The target was a YdhG-like domain-containing protein from the Sinorhizobium/Ensifer group.

Target sequence: MSKTVNDYIAGLSGTPAEVAKELHGAILAAGGTKDIVKWGHAVYEAGGPVCLIKAAKDHVTLGFWRGADMLDLDPRLAKGGGKGDMAYIKVKVVGEVDQAQMARLVARGIALNAEKGDPFKS

Starting antibody Fv, with heavy (HC) and light (LC) chains each numbered sequentially: VH: QVQLQESGAGLVKPSETLSLTCGVAGGLIGGSYWSWIRQPPGKGLEWIGEILVDTLPNYNPSLKSRVTISVDTSKSQFSLKLSSVTAADTAVYYCARSELGARRGPYFEYWGQGTLVTVSS VL: DIQMTQSPSILSASVGDRVTITCRASQSIDKDLAWYQQKPGKAPTLVIYDASSLASGVPSRFSGTESGTEFTLTISSLQPDDFATYYCQQNLNVPFTFGQGTKLEIK

Predicted structure:
């Protein structure tokens, strides 16, 4: 049986667990994605990968596969250190990314996949 | 080109801790998943675990109670510690890299040469 | 854990043969499957990723296909360099498990 995103979150502890639960709920409430555990963390898909959450010791990383094209939406988005278009927000406390902002981020990621195709196929 | 080199003691006594280091050259350590994989002599491959810098590691549940993987970014190294070893832990240990970014999952493009660790009295 | 079962364990073949190695996942893994080649005394090398994509530098006689939970590595015309042990690996879920291997030997 595949591990669910709720199972992934249930295995976390401390503040990162609370943050992950809130982000997961906000991404689902934004709508338009299917959640799945892949590669050791939560992944949200629509026409390819849209975003991820992955816990660290003192934060949760919220990442977007099309993040380089989303930097205008949130000053907290920062490109990763590697190649590619991913950008991330390090979320340290509950409430840091509110529902309305999550909805904007997720909707933009879905739209970019529709416009540019699956990030894995570029 | 990324180059990986395992180092550490090749002989470890039962009940002690196996400790290996993987040196990383030719690339940034912070942009990739770094993994340890082992192969007992004459047998198949077993994934031990992985780490992405600044995140929690993922471990094989069969080894989780005994394994620690860590990164030292200042030295461009990542390490493996496996405690309470037995003869069953005798294997060739490989470090490996998989690219972060627009990828599906960790497939290992770059491998170290491997180092044999023997657990024996 | 997702179990990966390879068949056959040993395959004897001649240069020029078309050979097929099979790997079955115990559950759906989408296209998250890689194939590796390993020669004695050497580290594995990547042959196929994402079930069907050739890794850089791999000859076009290698191909990968999938149907449901069954994955196949095919070598269309076996060459001397192709005698090795082959492993599949699922990379969807932790732990990223390998098949037990298929040794491809000269007949």
């Amino acid at each position: 049986m595949s591990k669910t995103v709720n199972d992934y979150i249930a295995g976390l502890s401390g503040t990162p667990a609370e943050v992950a639960k809130e982000l997961h709920g906000a991404i689902l409430a934004a709508g338009g994605t299917k959640d799945i555990v892949k590669w050791g963390h939560a992944v949200y898909e629509a026409g390819g990968p849209v975003c991820l959450i992955k816990a660290a010791k003192d934060h949760v990383t919220l990442g977007f596969w099309r993040g380089a094209d989303m930097l205008d939406l949130d000053p907290r988005l920062a490109k990763g250190g590697g190649k590619g278009d991913m950008a991330y927000i390090k979320v340290k406390v509950v409430g840091e990314v509110d529902q309305a902002q999550m909805a904007r981020l997720v909707a933009r990621g879905i739209a970019l996949n529709a416009e540019k195709g699956d990030p894995f196929k570029s | 080109q990324v180059q990986l080199q395992e180092s550490g003691a090749g002989l470890v006594k039962p009940s002690e801790t196996l400790s290996l280091t993987c040196g990383v050259a030719g690339g940034l350590i912070g942009g990739s998943y770094w993994s340890w994989i082992r192969q007992p002599p004459g047998k198949g491959l077993e994934w031990i675990g992985e780490i992405l810098v600044d995140t929690l590691p993922n471990y094989n549940p069969s080894l989780k109670s005994r394994v620690t993987i860590s990164v030292d970014t200042s030295k461009s190294q990542f390490s493996l510690k496996l405690s309470s070893v037995t003869a069953a832990d005798t294997a060739v240990y490989y470090c490996a890299r998989s690219e972060l970014g627009a990828r599906r999952g960790p497939y290992f493009e770059y491998w170290g040469q491997g180092t044999l660790v023997t657990v024996s009295s | 854990d997702i179990q990966m079962t390879q068949s056959p364990s040993i395959l004897s073949a001649s240069v020029g043969d078309r050979v097929t190695i099979t790997c079955r996942a115990s559950q759906s893994i989408d296209k998250d499957l890689a194939w590796y080649q390993q020669k004695p005394g050497k580290a594995p090398t990547l042959v196929i990723y994402d079930a069907s994509s050739l890794a850089s530098g791999v000859p076009s006689r290698f191909s990968g296909t999938e149907s449901g939970t069954e994955f196949t590595l095919t070598i269309s015309s076996l060459q001397p360099d192709d005698f090795a042990t082959y492993y599949c690996q699922q990379n969807l879920n932790v732990p990223f498990t390998f098949g037990q291997g298929t040794k491809l030997e000269i007949k």

All structures and binding effects described here were predicted by computation, and none was measured.

Trial 1 introduced LC V94S in CDR-L3, where the valine grazed target G40. The predicted effect was to reduce binding, and the starting design remained the incumbent. The variant could not be placed reliably on the target, and so faint an original contact offered little explanation.

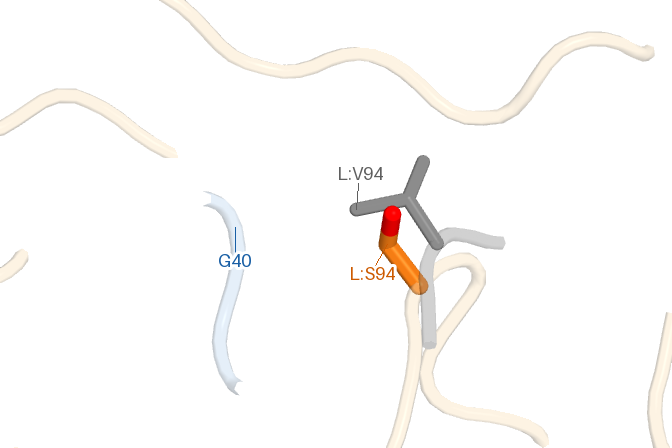
LC V94S beside target G40, with the old side chain gray, the new one orange and target residues blue. Dashes in these pictures mark polar contacts in a single prediction; only those that persist from model to model count as bonds in the text.

Trial 2 replaced the same valine through LC V94Q. Versus the incumbent, this variant was predicted to be the weaker binder. The glutamine rested against target G40, and HC N58 gained a hydrogen bond to that residue's backbone, so the contacts did not explain the loss. The loop may have preferred valine's branched, nonpolar shape.

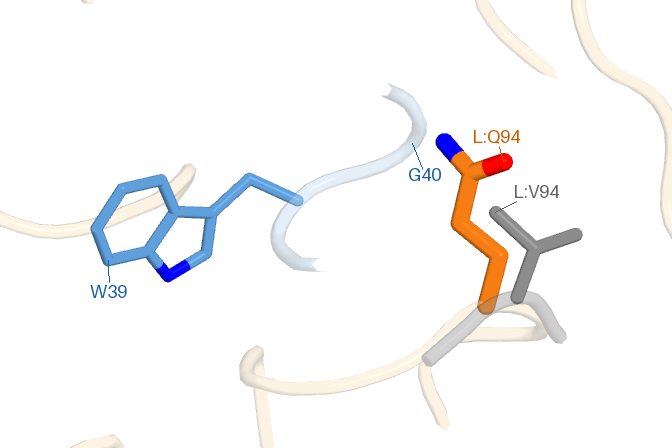
LC V94Q with target W39 and G40.

Trial 3 combined HC D54G + HC R104I + LC N93Q. HC D54 (CDR-H2) had formed a salt bridge with target K90. HC R104 (CDR-H3) had lain against target W39 and F120, near the like-charged K38, while LC N93 (CDR-L3) had skimmed target S2, V37 and K38. The variant was predicted to lose much of its affinity, and no dependable pose emerged. Removing the salt bridge plausibly contributed, but the three effects could not be separated.

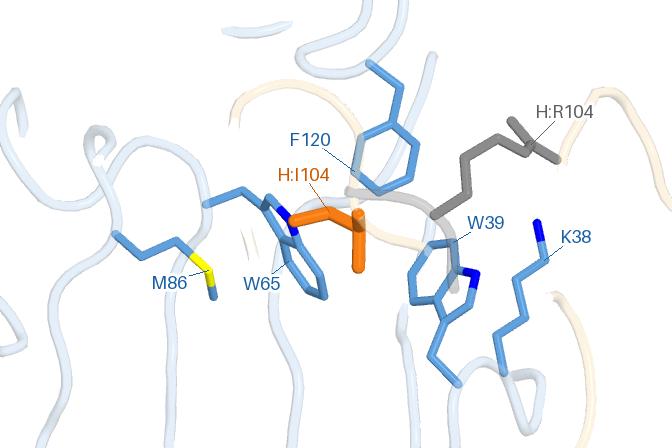
HC R104I with target K38, W39, W65, M86 and F120.

Trial 4 tested HC E50D + HC R103P + LC V94D. The original contacts were all light: HC E50 (CDR-H2) with target W39, HC R103 (CDR-H3) with target W39, W65 and F120, and LC V94 with target G40. Together, the mutations reduced predicted binding. The proline settled against target F120, HC D50 made no lasting contact, and LC D94 only brushed target G40. No single cause stood out.

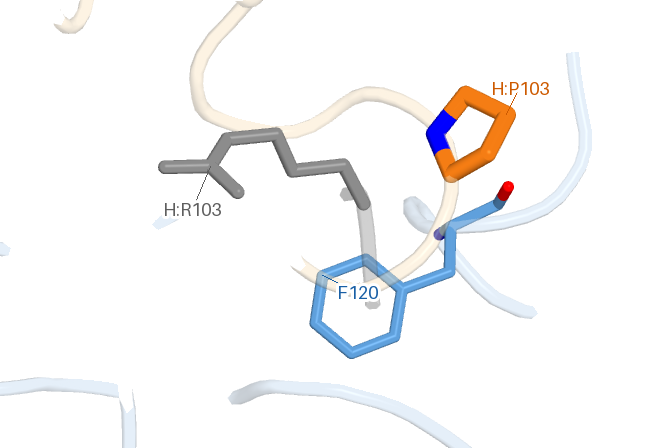
HC R103P with target F120, the old binder superimposed on the new pose.

Trial 5 made HC R104P, removing the arginine beside target K38, W39 and F120. The variant was modelled as about equal to the incumbent and was not adopted. Proline kept the F120 contact. Elsewhere, HC D54 packed against target K90, HC L100 met target W65, and HC E99 hydrogen-bonded to the backbone of target K83. These gains and relief of charge repulsion may have offset this position's lost contact with W39.

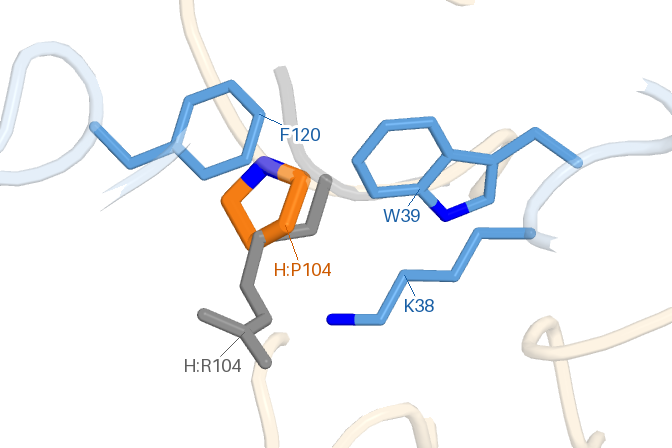
HC R104P with target K38, W39 and F120.

Trial 6, HC R103K, exchanged the arginine that lightly touched target W39, W65 and F120. The variant was expected to lose affinity sharply and had no reliable pose. Because lysine preserved the charge, arginine's reach or flat guanidinium group probably mattered.

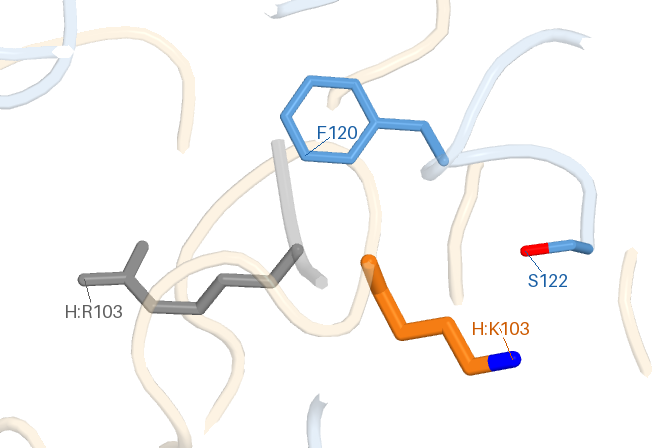
HC R103K with target F120 and S122.

Trial 7, HC R104W, put an aromatic ring where arginine had contacted target W39 and F120. Its computed effect was to weaken binding. No trustworthy pose was found; despite the aromatic neighbors, a bulky, rigid indole may have fitted poorly.

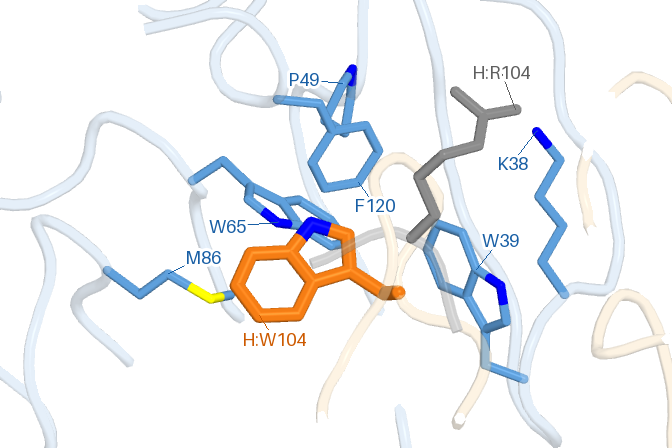
HC R104W, overlaid on the earlier design's pose, with target K38, W39, P49, W65, M86 and F120.

Trial 8, HC A102I, enlarged a CDR-H3 alanine that scarcely reached target W65, P119 and F120. The variant was predicted to be a much stronger binder and became the incumbent. Isoleucine packed against target K83, while HC L28, Y33 and D54 gained packing with target G81, H41 and K90, respectively. The larger hydrophobic side chain probably filled empty space and helped seat the neighboring loops.

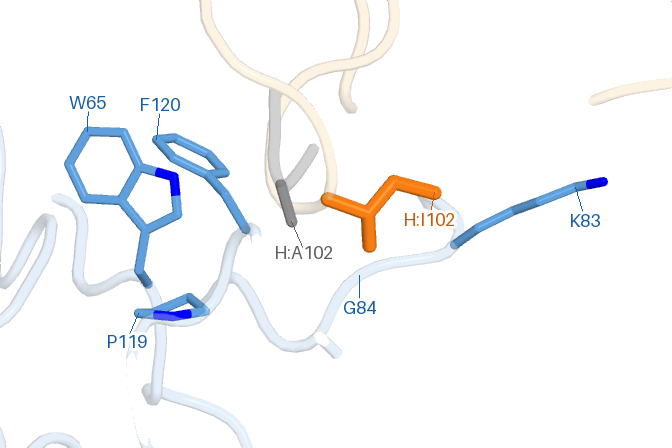
HC A102I with target W65, K83, G84, P119 and F120.

Trial 9, HC I102L, swapped the isoleucine lying against target K83 for its isomer. The variant was predicted to gain affinity and was carried forward. The pose shifted, bringing leucine against target L52, K54 and Y88. HC E99 formed a salt bridge with target K83, and HC R103 gained a backbone hydrogen bond to target W65 and packing with target M86. HC L28 lost its packing with target G81, and HC Y33 its packing and hydrogen bond with target H41. Leucine's more distant branch point may have allowed this better overall fit.

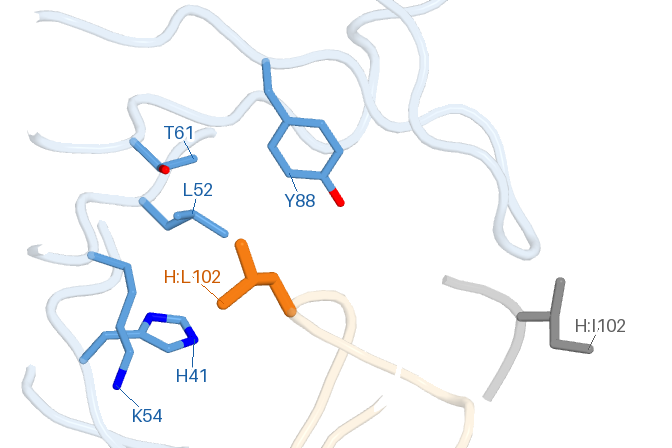
HC I102L with target H41, L52, K54, T61 and Y88, the old binder superimposed on the new pose.

Trial 10, LC P95W, replaced a CDR-L3 proline that had no persistent target contact. The mutation greatly reduced predicted binding and left the pose unresolved. Proline probably shaped the loop that presented LC L92 and F96 to target W39.

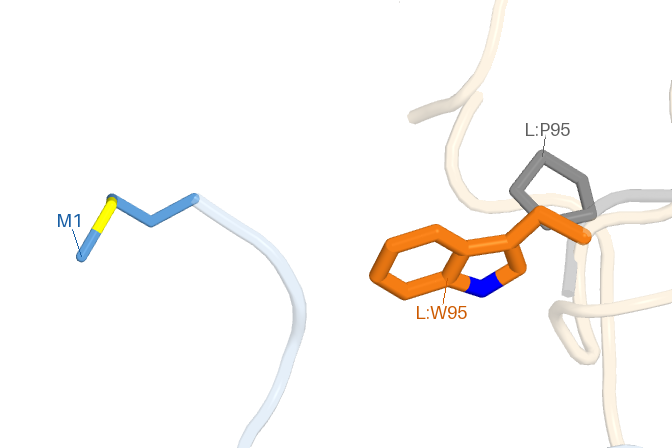
LC P95W with target M1.

Trial 11 applied HC R104I alone, with the arginine still resting on target W39 and F120. Against the incumbent, this variant was predicted to be far weaker, and it could not be positioned with confidence. A short, branched side chain may have been unable to lie along the target's rings as arginine had.

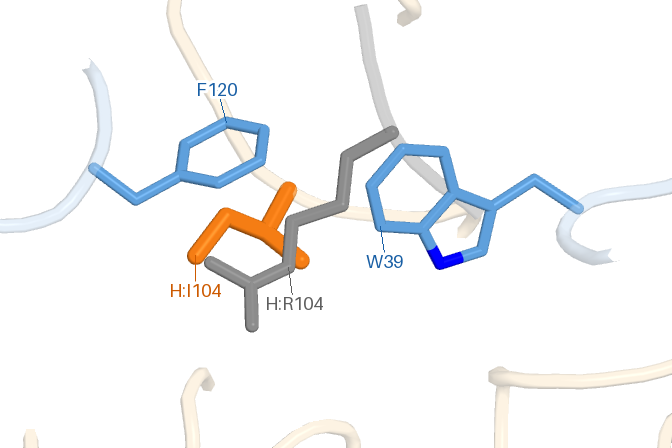
HC R104I, overlaid on the earlier design's pose, with target W39 and F120.

Trial 12, HC E99D, shortened the CDR-H3 glutamate that made both packing and a salt bridge with target K83. The variant was expected to keep roughly the incumbent's affinity and was not retained. Aspartate made no stable target contact, but HC L102 gained a backbone hydrogen bond to target H41. Either that bond compensated or the salt bridge had perhaps contributed little.

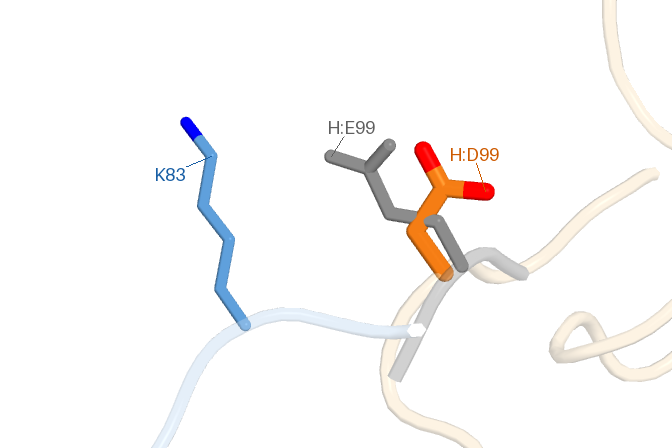
HC E99D with target K83.

Trial 13 repeated HC R104P, now alongside HC L102, again removing the arginine from target W39 and F120. This time it cut predicted binding severely. Proline kept the F120 contact, but the pose moved. HC P106 and LC N91 gained contacts with target W39, whereas HC E99 lost its salt bridge and HC L102 its packing with target L52 and K54. Proline's constrained backbone, tolerated earlier, seemed incompatible with the arrangement that leucine favored.

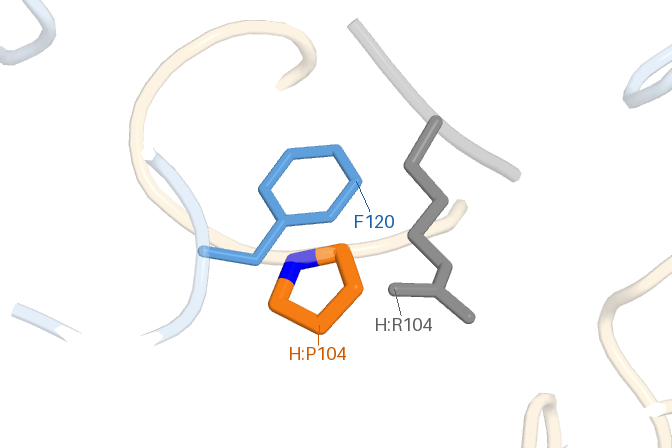
HC R104P with target F120, the old binder superimposed on the new pose.

Trial 14 combined HC Y33W + HC L52E + LC D30E. HC Y33 (CDR-H1) had grazed target H41 and K54, while HC L52 (CDR-H2) and LC D30 (CDR-L1) had no consistent contacts in the incumbent. The variant was predicted to be the stronger binder and took its place. HC W33 only brushed target K54 and HC E52 stayed unengaged, but LC E30 restored a salt bridge with target K38 seen in the starting design. Glutamate's extra reach was a plausible contributor, although no mutation was tested alone.

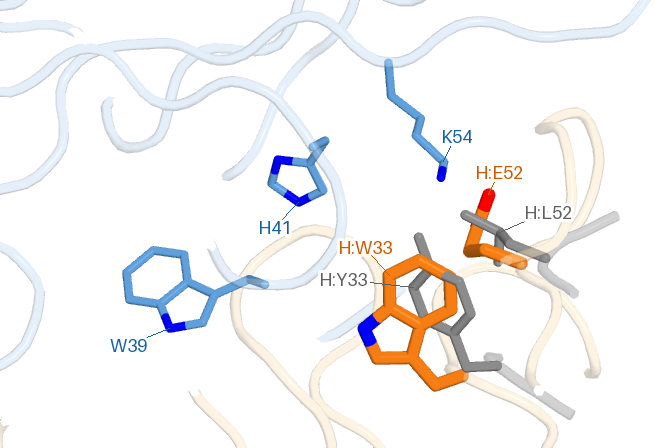
HC Y33W + HC L52E with target W39, H41 and K54.

Trial 15 combined HC T55G + HC N58H + LC E30R. In CDR-H2, T55 and N58 had packed against target K54 and G40, respectively, and LC E30 had paired with target K38. The variant was predicted to lose a great deal of affinity and yielded no credible pose. Charge reversal beside K38 and the loss of threonine's packing were likely liabilities, but the individual effects remained unknown.

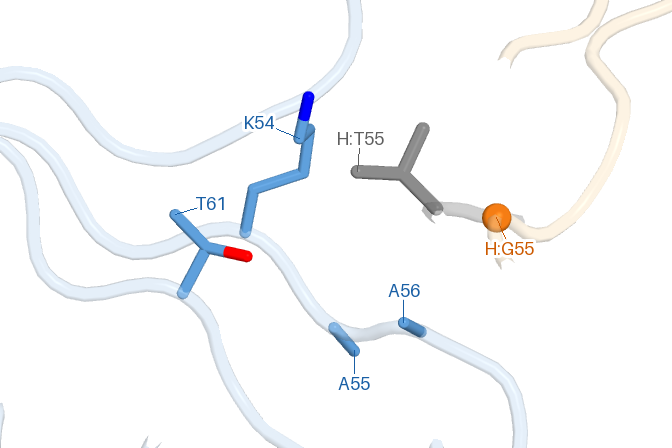
HC T55G with target K54, A55, A56 and T61.

The best design came from trial 14. It carried HC Y33W + HC L52E + HC A102L + LC D30E and was predicted to bind far better than the starting Fv.

Final sequence: VH: QVQLQESGAGLVKPSETLSLTCGVAGGLIGGSWWSWIRQPPGKGLEWIGEIEVDTLPNYNPSLKSRVTISVDTSKSQFSLKLSSVTAADTAVYYCARSELGLRRGPYFEYWGQGTLVTVSS VL: DIQMTQSPSILSASVGDRVTITCRASQSIEKDLAWYQQKPGKAPTLVIYDASSLASGVPSRFSGTESGTEFTLTISSLQPDDFATYYCQQNLNVPFTFGQGTKLEIK

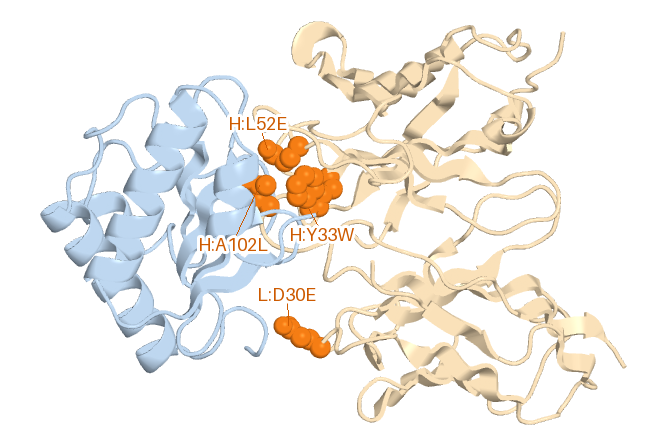
The final complex, with the target pale blue, the binder pale orange and side chains differing from the start as orange spheres.

Overall, the predictions favored a binder that surrounded target W39 and offered acidic partners to the target's lysines. LC F96 packed against W39, while LC D32 and the backbone of LC L92 hydrogen-bonded to it. LC E30, HC D54 and HC E99 paired with target K38, K90 and K83, respectively, although the last pairing appeared dispensable. HC T55, L56 and N58 supplied packing along target K54 to K57 and at G40, reinforced by a backbone hydrogen bond between HC L56 and target A55.

The clearest predicted gains came from a larger aliphatic side chain at HC 102, preferably leucine, although its packing was not among the final model's main contacts. Arginine was favored at HC 103, against target W65 and M86, and at HC 104, against target F120. The predictions argued against lysine at HC 103, isoleucine or tryptophan at HC 104, and proline there once HC L102 was present. They also disfavored polar replacements for LC V94 and tryptophan in place of LC P95, even though those two residues made little direct contact.